Substitutions in a nanobody against a Streptomyces mirabilis DUF317 protein

The starting design is a 118-residue nanobody modelled against a DUF317 domain-containing protein from Streptomyces mirabilis. All structures here are computed, and each outcome reflects a prediction about the interface rather than a measured affinity. Residues are numbered sequentially along each chain, not by an antibody scheme.

Target sequence: MNGEALRLREWQLGPGQPTLVLEQFSAEEFNLIVDDRADVHFSSKDGRFYLGWFPLGRPGTDGQGWKIADTGTATVRGYHLSFDTETPADIVAAAVARVLETSPRL

Starting nanobody: QVQLVESGGGLVQAGGSLRLSCAASGSISDFEWTGWYRQAPGKQRDFLAVILRGGRTFYADSVKGRFTISRDNAKNTAYLQMNSLKVEDTAVYYCAANDYGPGVRNYWGQGTQVTVSS

Co-folded model of the target and the binder:
């Protein structure tokens, strides 16, 4: 055996820096509320987009740490995305960035 | 354990200004957000303003244009500049912050009274 081993992936773990997500929202387009549980809620001013950050897990869920919701129209249904508290923040940030990139301002 | 201590409250006439301070015993730059709240007697605690780690600020509609949140990381202090005060701004004002490190923690100050007289 000449010592060549299979190369294994080092899988990314740990929740990382929530700043990567939270800094994507401008005050010109979004409102922010931090509630009594210290959970963070962004809403677009047009009422169509929501991001929640639940650092201790959303009550009534099995450890939901993030929620994205995009409200539908009269003709097209909206959607929700959820991530648990251990999801790396740069994965959540990539999802938010993609939604905003593919949903251009008018 | 991080402690937050508010100061700068007091009695002021309507139309006047106050600047509140929130001194942190730890590094304020480690907080994901630092924010201000208020609570009038018999009412729920209201969110007013927040400054995120990266410096972006957000305001409740009721204070937008009148209040300004800021921070000085070197002094471990956040500020709330309150202008054009109204009698309905009378409340206890609280500083709060979130530490997102291992064992996410939220910290609340003890509050400072602001009283606006007509």
């Amino acid at each position: 055996m000449n010592g060549e081993a299979l190369r294994l992936r080092e899988w990314q773990l740990g929740p990382g820096q929530p700043t990567l997500v939270l800094e994507q929202f401008s005050a010109e387009e979004f409102n922010l509320i931090v509630d009594d549980r210290a959970d963070v809620h962004f809403s677009s001013k047009d009422g169509r987009f929501y991001l929640g950050w639940f650092p201790l897990g959303r009550p009534g869920t099995d450890g939901q740490g993030w929620k994205i919701a995009d409200t539908g129209t009269a003709t097209v249904r909206g959607y929700h995305l959820s991530f648990d508290t251990e999801t790396p923040a740069d994965i959540v940030a990539a999802a938010v960035a993609r939604v905003l990139e593919t949903s251009p301002r008018l | 354990q991080v402690q937050l201590v508010e100061s700068g409250g007091g009695l002021v006439q309507a139309g006047g200004s106050l600047r509140l301070s929130c001194a942190a015993s730890g590094s304020i730059s480690d907080f994901e957000w630092t924010g201000w709240y208020r609570q009038a007697p018999g009412k729920q605690r209201d969110f007013l303003a927040v400054i995120l780690r990266g410096g972006r600020t957000f305001y409740a509609d009721s204070v937008k244009g009148r209040f300004t949140i800021s921070r000085d990381n070197a002094k471990n202090t956040a500020y709330l500049q309150m202008n054009s005060l109204k009698v309905e701004d009378t409340a206890v004002y609280y500083c709060a912050a979130n530490d997102y490190g291992p064992g996410v923690r939220n910290y609340w100050g003890q509050g400072t009274q602001v009283t606006v007289s007509s």

The nanobody lies across a short helix and neighboring strands. Its CDR1 residue Glu32 rests against target Pro18, Thr19, Leu22 and Trp53, hydrogen bonding to the side chain and backbone of Thr19. Binder Trp33, Tyr37, Phe47 and Val50 gather around target Val34, while Phe58 in CDR2 covers target Ser26, Ala27, Leu32 and Phe42. CDR3 reaches toward the target's Trp53 and Pro55. Each mutant is made from, and compared with, the baseline, meaning the best design so far.

R56S with Y100N is favored by the calculation. Binder Arg56 gives up hydrogen bonds to the backbone of target Glu23 and Phe25, and the serine finds no steady partner in this model. In CDR3, Tyr100 lay against target Gln17, Pro18 and Trp53; the smaller asparagine stays on Pro18 and hydrogen bonds to the backbone of Gly16. Binder Glu32 also loses its packing on Thr19. The new bond may help, but the two effects cannot be separated. Both substitutions enter the baseline.

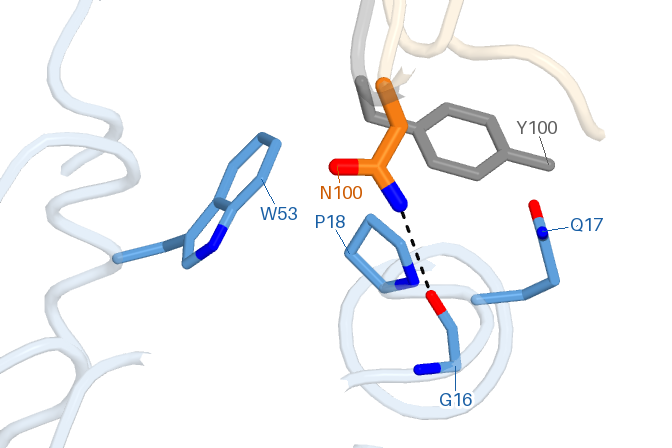
Y100N beside target Gly16, Gln17, Pro18 and Trp53, with the old side chain gray, the new one orange and target residues blue. In every panel, a dashed line is a polar contact in that particular model; the text goes by what most predictions agree on, which may be fewer bonds.

The calculation favors D99Y with V104T, both in CDR3. Neither aspartate nor tyrosine at 99 touches the target steadily. Val104 has no steady contact in the baseline model, whereas threonine sits against target Pro55 and Leu56. The gain could come from that packing, or from a change in the loop's shape or charge. Both are carried forward.

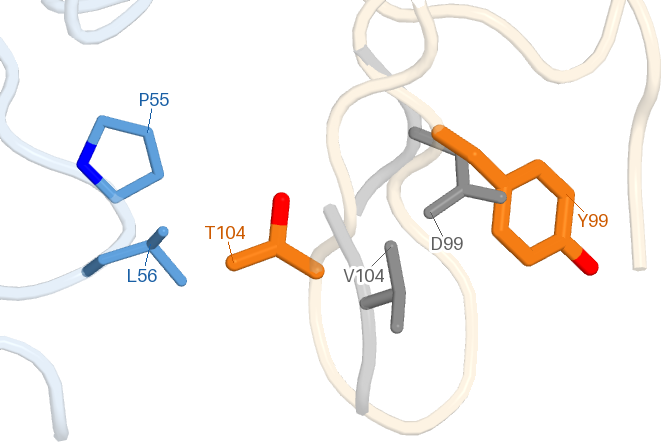
V104T and D99Y near target Pro55 and Leu56, with the old binder laid onto the new pose.

N98L, alone in CDR3, is favored. Asparagine touched target Trp53, and leucine extends that contact to Pro55. A nonpolar side chain plausibly suits these two rings better than an amide does. Elsewhere, binder Trp108 comes onto target Asp36, while binder Arg45 loses its salt bridge to Asp36 and binder Arg53 loses its hydrogen bond and packing with Thr19. Leu98 joins the baseline.

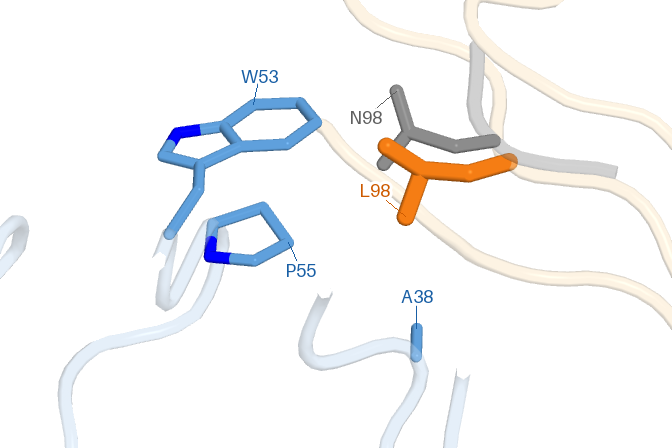
N98L with target Ala38, Trp53 and Pro55.

N100Y with N106G leaves the prediction essentially unchanged. Binder Asn100 now rests on target Pro18 and Trp53, and tyrosine adds Pro55, while glycine at 106 gives up the asparagine's contact with target Ala38. A gain and a loss may cancel, or neither may matter much. The baseline stays.

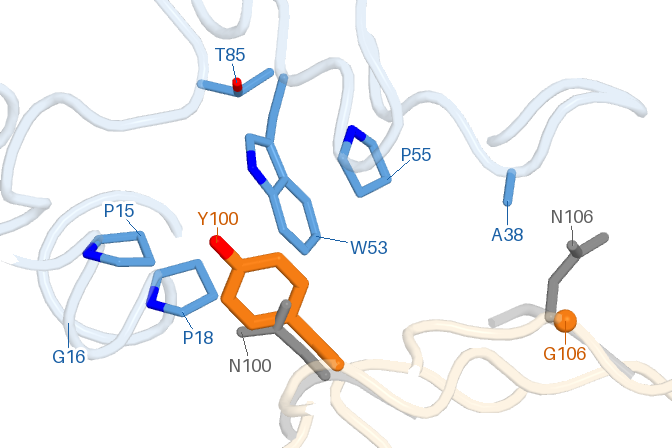
N100Y and N106G among target Pro18, Ala38, Trp53 and Pro55.

F58I is strongly disfavored. The binder's phenylalanine spans target Ser26, Ala27, Leu32 and Phe42, and with isoleucine the nanobody can no longer be placed with confidence. Hydrophobicity alone seems insufficient: a shorter, branched side chain probably cannot fill the space as the flat ring does.

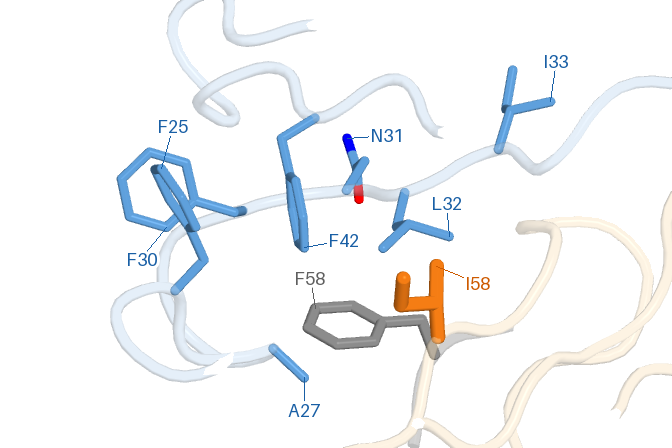
F58I near target Ala27, Leu32 and Phe42, with the mutant laid onto the earlier design's pose.

W33Y with G55N is neither favored nor disfavored. Tyrosine keeps the binder tryptophan's contacts with target Val34 and Ala38, adds Val40 and Trp53, and hydrogen bonds to the Ala38 backbone. In CDR2, Gly55 only grazed target Glu23, and asparagine makes no lasting contact. Another aromatic ring appears acceptable at 33, though the added contacts bring the pair no net advantage. Neither is kept.

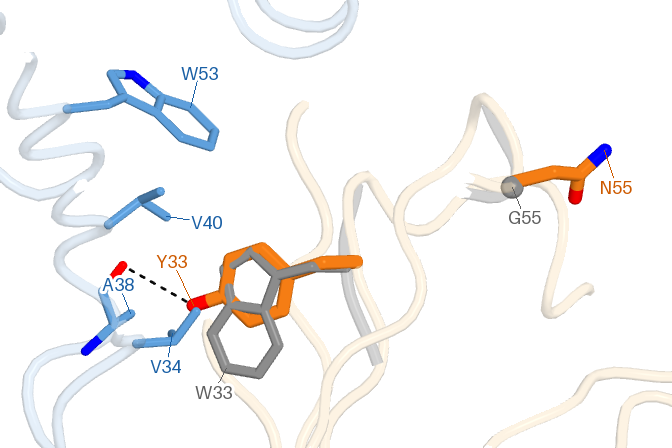
W33Y and G55N, shown with target Val34, Ala38, Val40 and Trp53.

The calculation strongly disfavors E32H. Histidine still touches target Pro18 and Trp53, but it loses Leu22 and all of the glutamate's bonding to Thr19. Binder Asn100 also leaves Trp53, and Trp108 leaves Asp36. The rigid ring probably cannot present an acceptor to the helix where the flexible glutamate does.

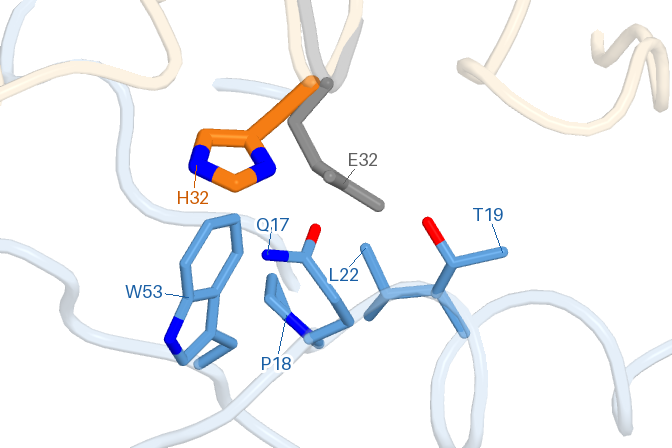
E32H against target Pro18, Thr19, Leu22 and Trp53.

E32S with L52M is also strongly disfavored. Serine at binder 32 has no steady contact, presumably being too short to reach the helix. In CDR2, Leu52 lay on target Leu22 and Glu23, and methionine retains only Leu22. The losses spread, as binder Tyr37 and Val50 come off target Val34 and Asn100 comes off Trp53. Losing the glutamate is a likely cause, although methionine may contribute.

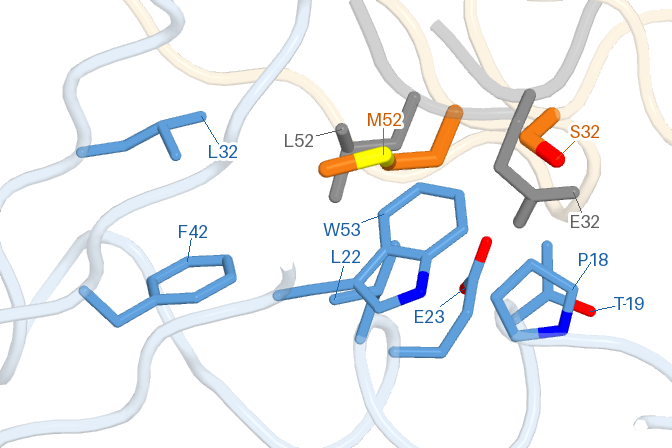
E32S and L52M with target Thr19, Leu22, Glu23 and Trp53.

F58V with N100Y is heavily disfavored. No reliable pose emerges, so the baseline contacts of binder Phe58 around target Leu32 and Phe42, and of Asn100 on Pro18 and Trp53, have nothing to be compared with. Tyr100 was tolerated in an earlier mutant, and valine is smaller than the disfavored isoleucine, so suspicion falls on position 58.

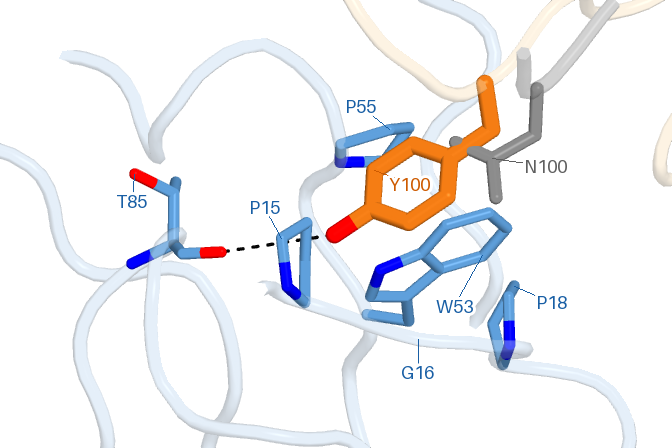
N100Y near target Pro18, Trp53 and Pro55.

F58W with L98R is disfavored. Tryptophan keeps the contacts of binder Phe58 and spreads onto target Phe25, Phe30 and Asn31. Arginine at 98 leaves target Trp53 and lies on Pro55 and Leu56, putting a charge beside nonpolar residues. Binder Glu32 loses its packing and backbone bond at Thr19, and Trp108 loses Asp36. Either the bulkier ring or the charge could be responsible; a broader footprint at 58 does not ensure a better design.

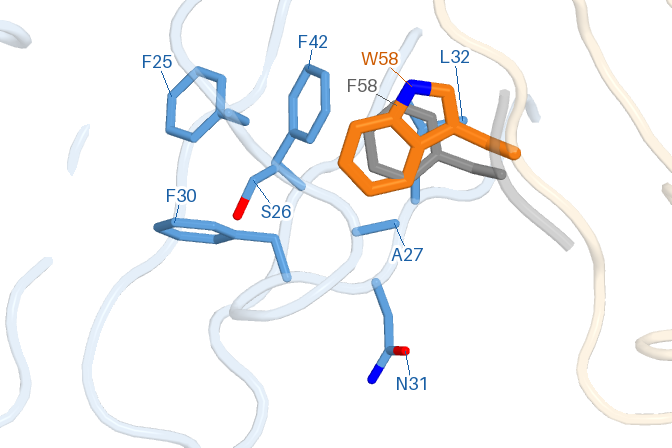
F58W with target Phe25, Ala27, Phe30, Leu32 and Phe42.

The CDR2 pair R53N and G54N is strongly disfavored. Binder Arg53 only brushes target Gln17, Thr19 and Glu23 in the baseline, while Gly54 hydrogen bonds to Glu23 through its backbone. The mutant's placement is uncertain. A side chain at 54 might crowd the helix or distort the turn, but the arginine's role is not tested separately.

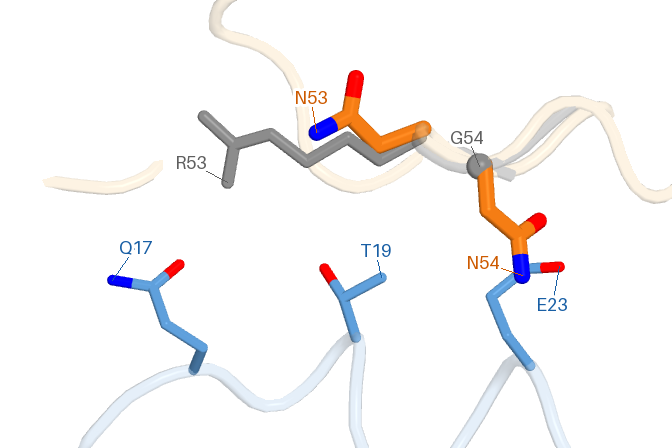
G54N and R53N near target Gln17, Thr19 and Glu23, with the mutant laid onto the earlier design's pose.

The calculation disfavors E32P with S56A. Proline at binder 32 touches target Pro18 and Trp53 but neither reaches Leu22 nor bonds to Thr19. Binder Ser56 hydrogen bonds to target Glu23 in the current baseline, and alanine lacks the hydroxyl to do so. Binder Arg53 regains packing on Thr19, but the loss of polar links to the helix probably outweighs it.

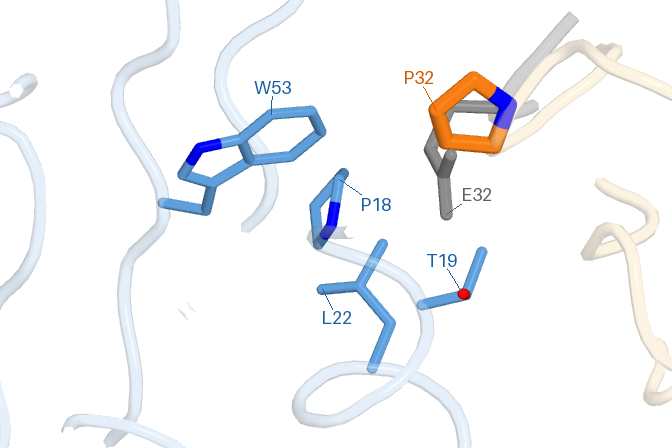
E32P beside target Pro18, Thr19, Leu22 and Trp53.

V50P with L52M is strongly disfavored. In the baseline, binder Val50 sits on target Leu32 and Val34, and Leu52 on Leu22 and Glu23; the mutant yields no trustworthy arrangement. Proline removes a backbone NH and may disturb the strand leading into CDR2. Methionine has now appeared in two heavily disfavored mutants, so it remains suspect too.

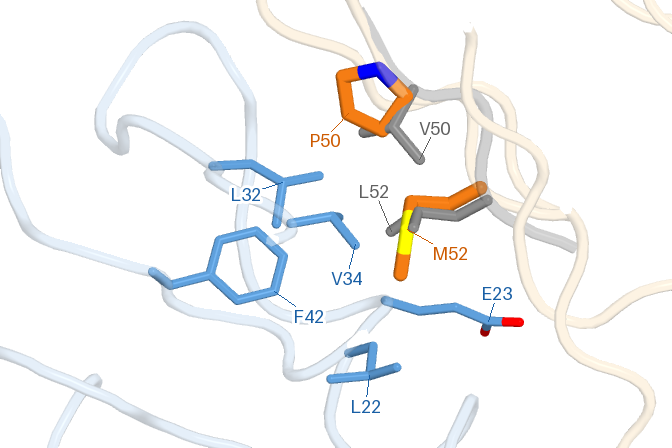
L52M and V50P with target Leu22, Glu23, Leu32 and Val34.

On its own, W33D is strongly disfavored. The binder's tryptophan covers target Val34 and Ala38, and with aspartate the complex is not confidently modelled. A small charged group likely leaves this nonpolar patch unfilled and is costly to bury, which fits the tolerance of tyrosine here.

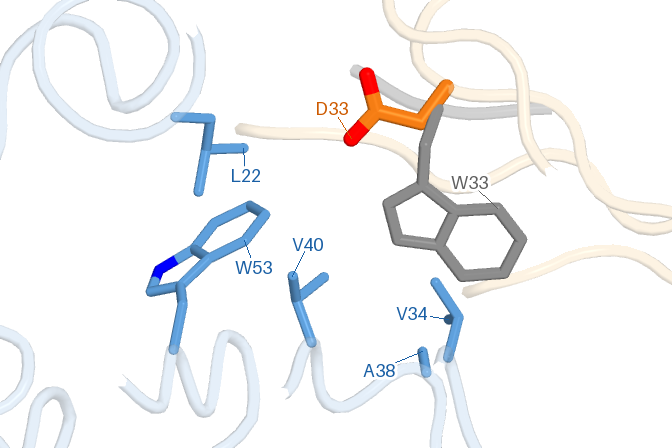
W33D near target Val34, Ala38, Val40 and Trp53, with the mutant laid onto the earlier design's pose.

L52D with S56G is heavily disfavored by the calculation. Gone are the binder leucine that rested on target Leu22 and Glu23 and the serine hydroxyl that bonded to Glu23, and no dependable pose results. Aspartate would put a negative charge beside both a hydrophobic residue and another carboxylate, a plausible penalty, though glycine may also loosen the loop.

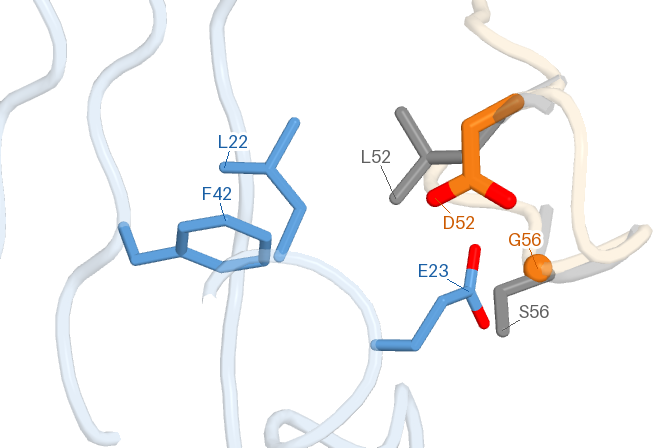
L52D and S56G near target Leu22, Glu23 and Phe42, with the mutant laid onto the earlier design's pose.

E32Q comes out about level with the baseline. Glutamine keeps the contacts with target Pro18, Leu22 and Trp53 and a hydrogen bond to Thr19, though it loses the backbone bond and packing at that residue. Set beside histidine, serine and proline, this suggests that reach and hydrogen bonding matter more than charge at binder 32. Glutamate stays.

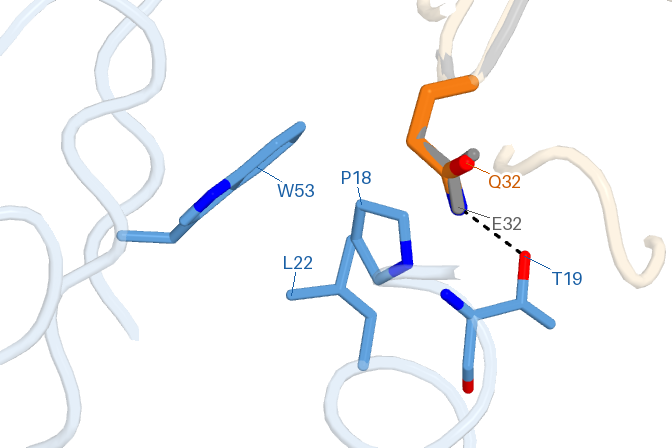
E32Q with target Pro18, Thr19, Leu22 and Trp53.

L52I with F58M is strongly disfavored. Binder Leu52 on the target helix and Phe58 over target Leu32 and Phe42 are both replaced by other hydrophobic residues, yet the model settles on no convincing pose. Shape probably matters, since isoleucine branches closer to the backbone and methionine lacks a ring, but the share of each is unknown.

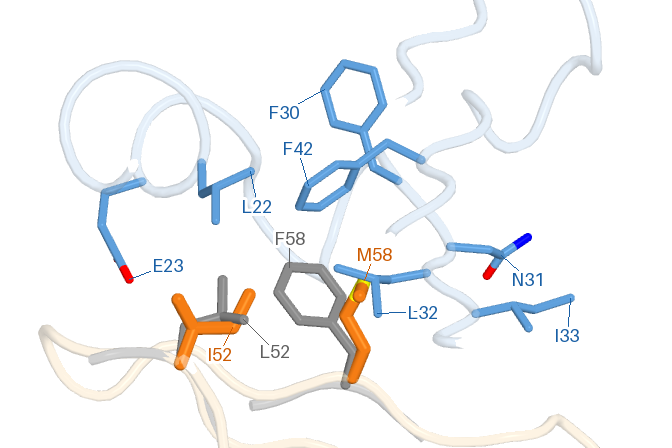
F58M and L52I near target Leu22, Glu23, Leu32 and Phe42, with the mutant laid onto the earlier design's pose.

The best design overall carries R56S, N98L, D99Y, Y100N and V104T. The calculation favors it over the start by a large margin, and its predicted interface is confident.

Final nanobody: QVQLVESGGGLVQAGGSLRLSCAASGSISDFEWTGWYRQAPGKQRDFLAVILRGGSTFYADSVKGRFTISRDNAKNTAYLQMNSLKVEDTAVYYCAALYNGPGTRNYWGQGTQVTVSS

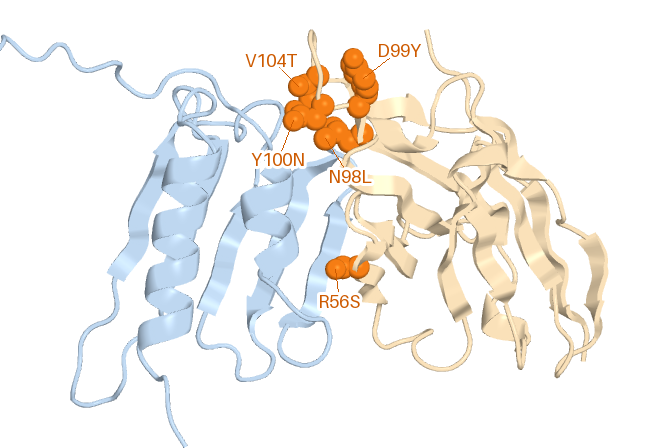
The whole final complex, with the target pale blue, the binder pale orange and side chains that differ from the start as orange spheres.

Against this target, the predictions favor nonpolar cover of the strands combined with hydrogen bonds to the helix. They favor phenylalanine at binder 58 over target Leu32 and Phe42, and an aromatic residue at binder 33 over Val34 and Ala38, supported by Tyr37, Phe47 and Val50. At binder 32 they favor glutamate or glutamine, long enough to lie along target Leu22 and bond to Thr19. Leucine at 98 suits target Trp53 and Pro55 better than asparagine does. Binder Leu52, Gly54 and Ser56 meet the helix at Leu22 and Glu23 and seem worth keeping, although they were changed only in pairs. The surrounding CDR3 positions appear more accommodating.

The predictions argue against aliphatic replacements for binder Phe58, short or cyclic side chains at 32 and aspartate at 33. With less certainty, they also argue against proline at 50 and charged residues at 52 or 98.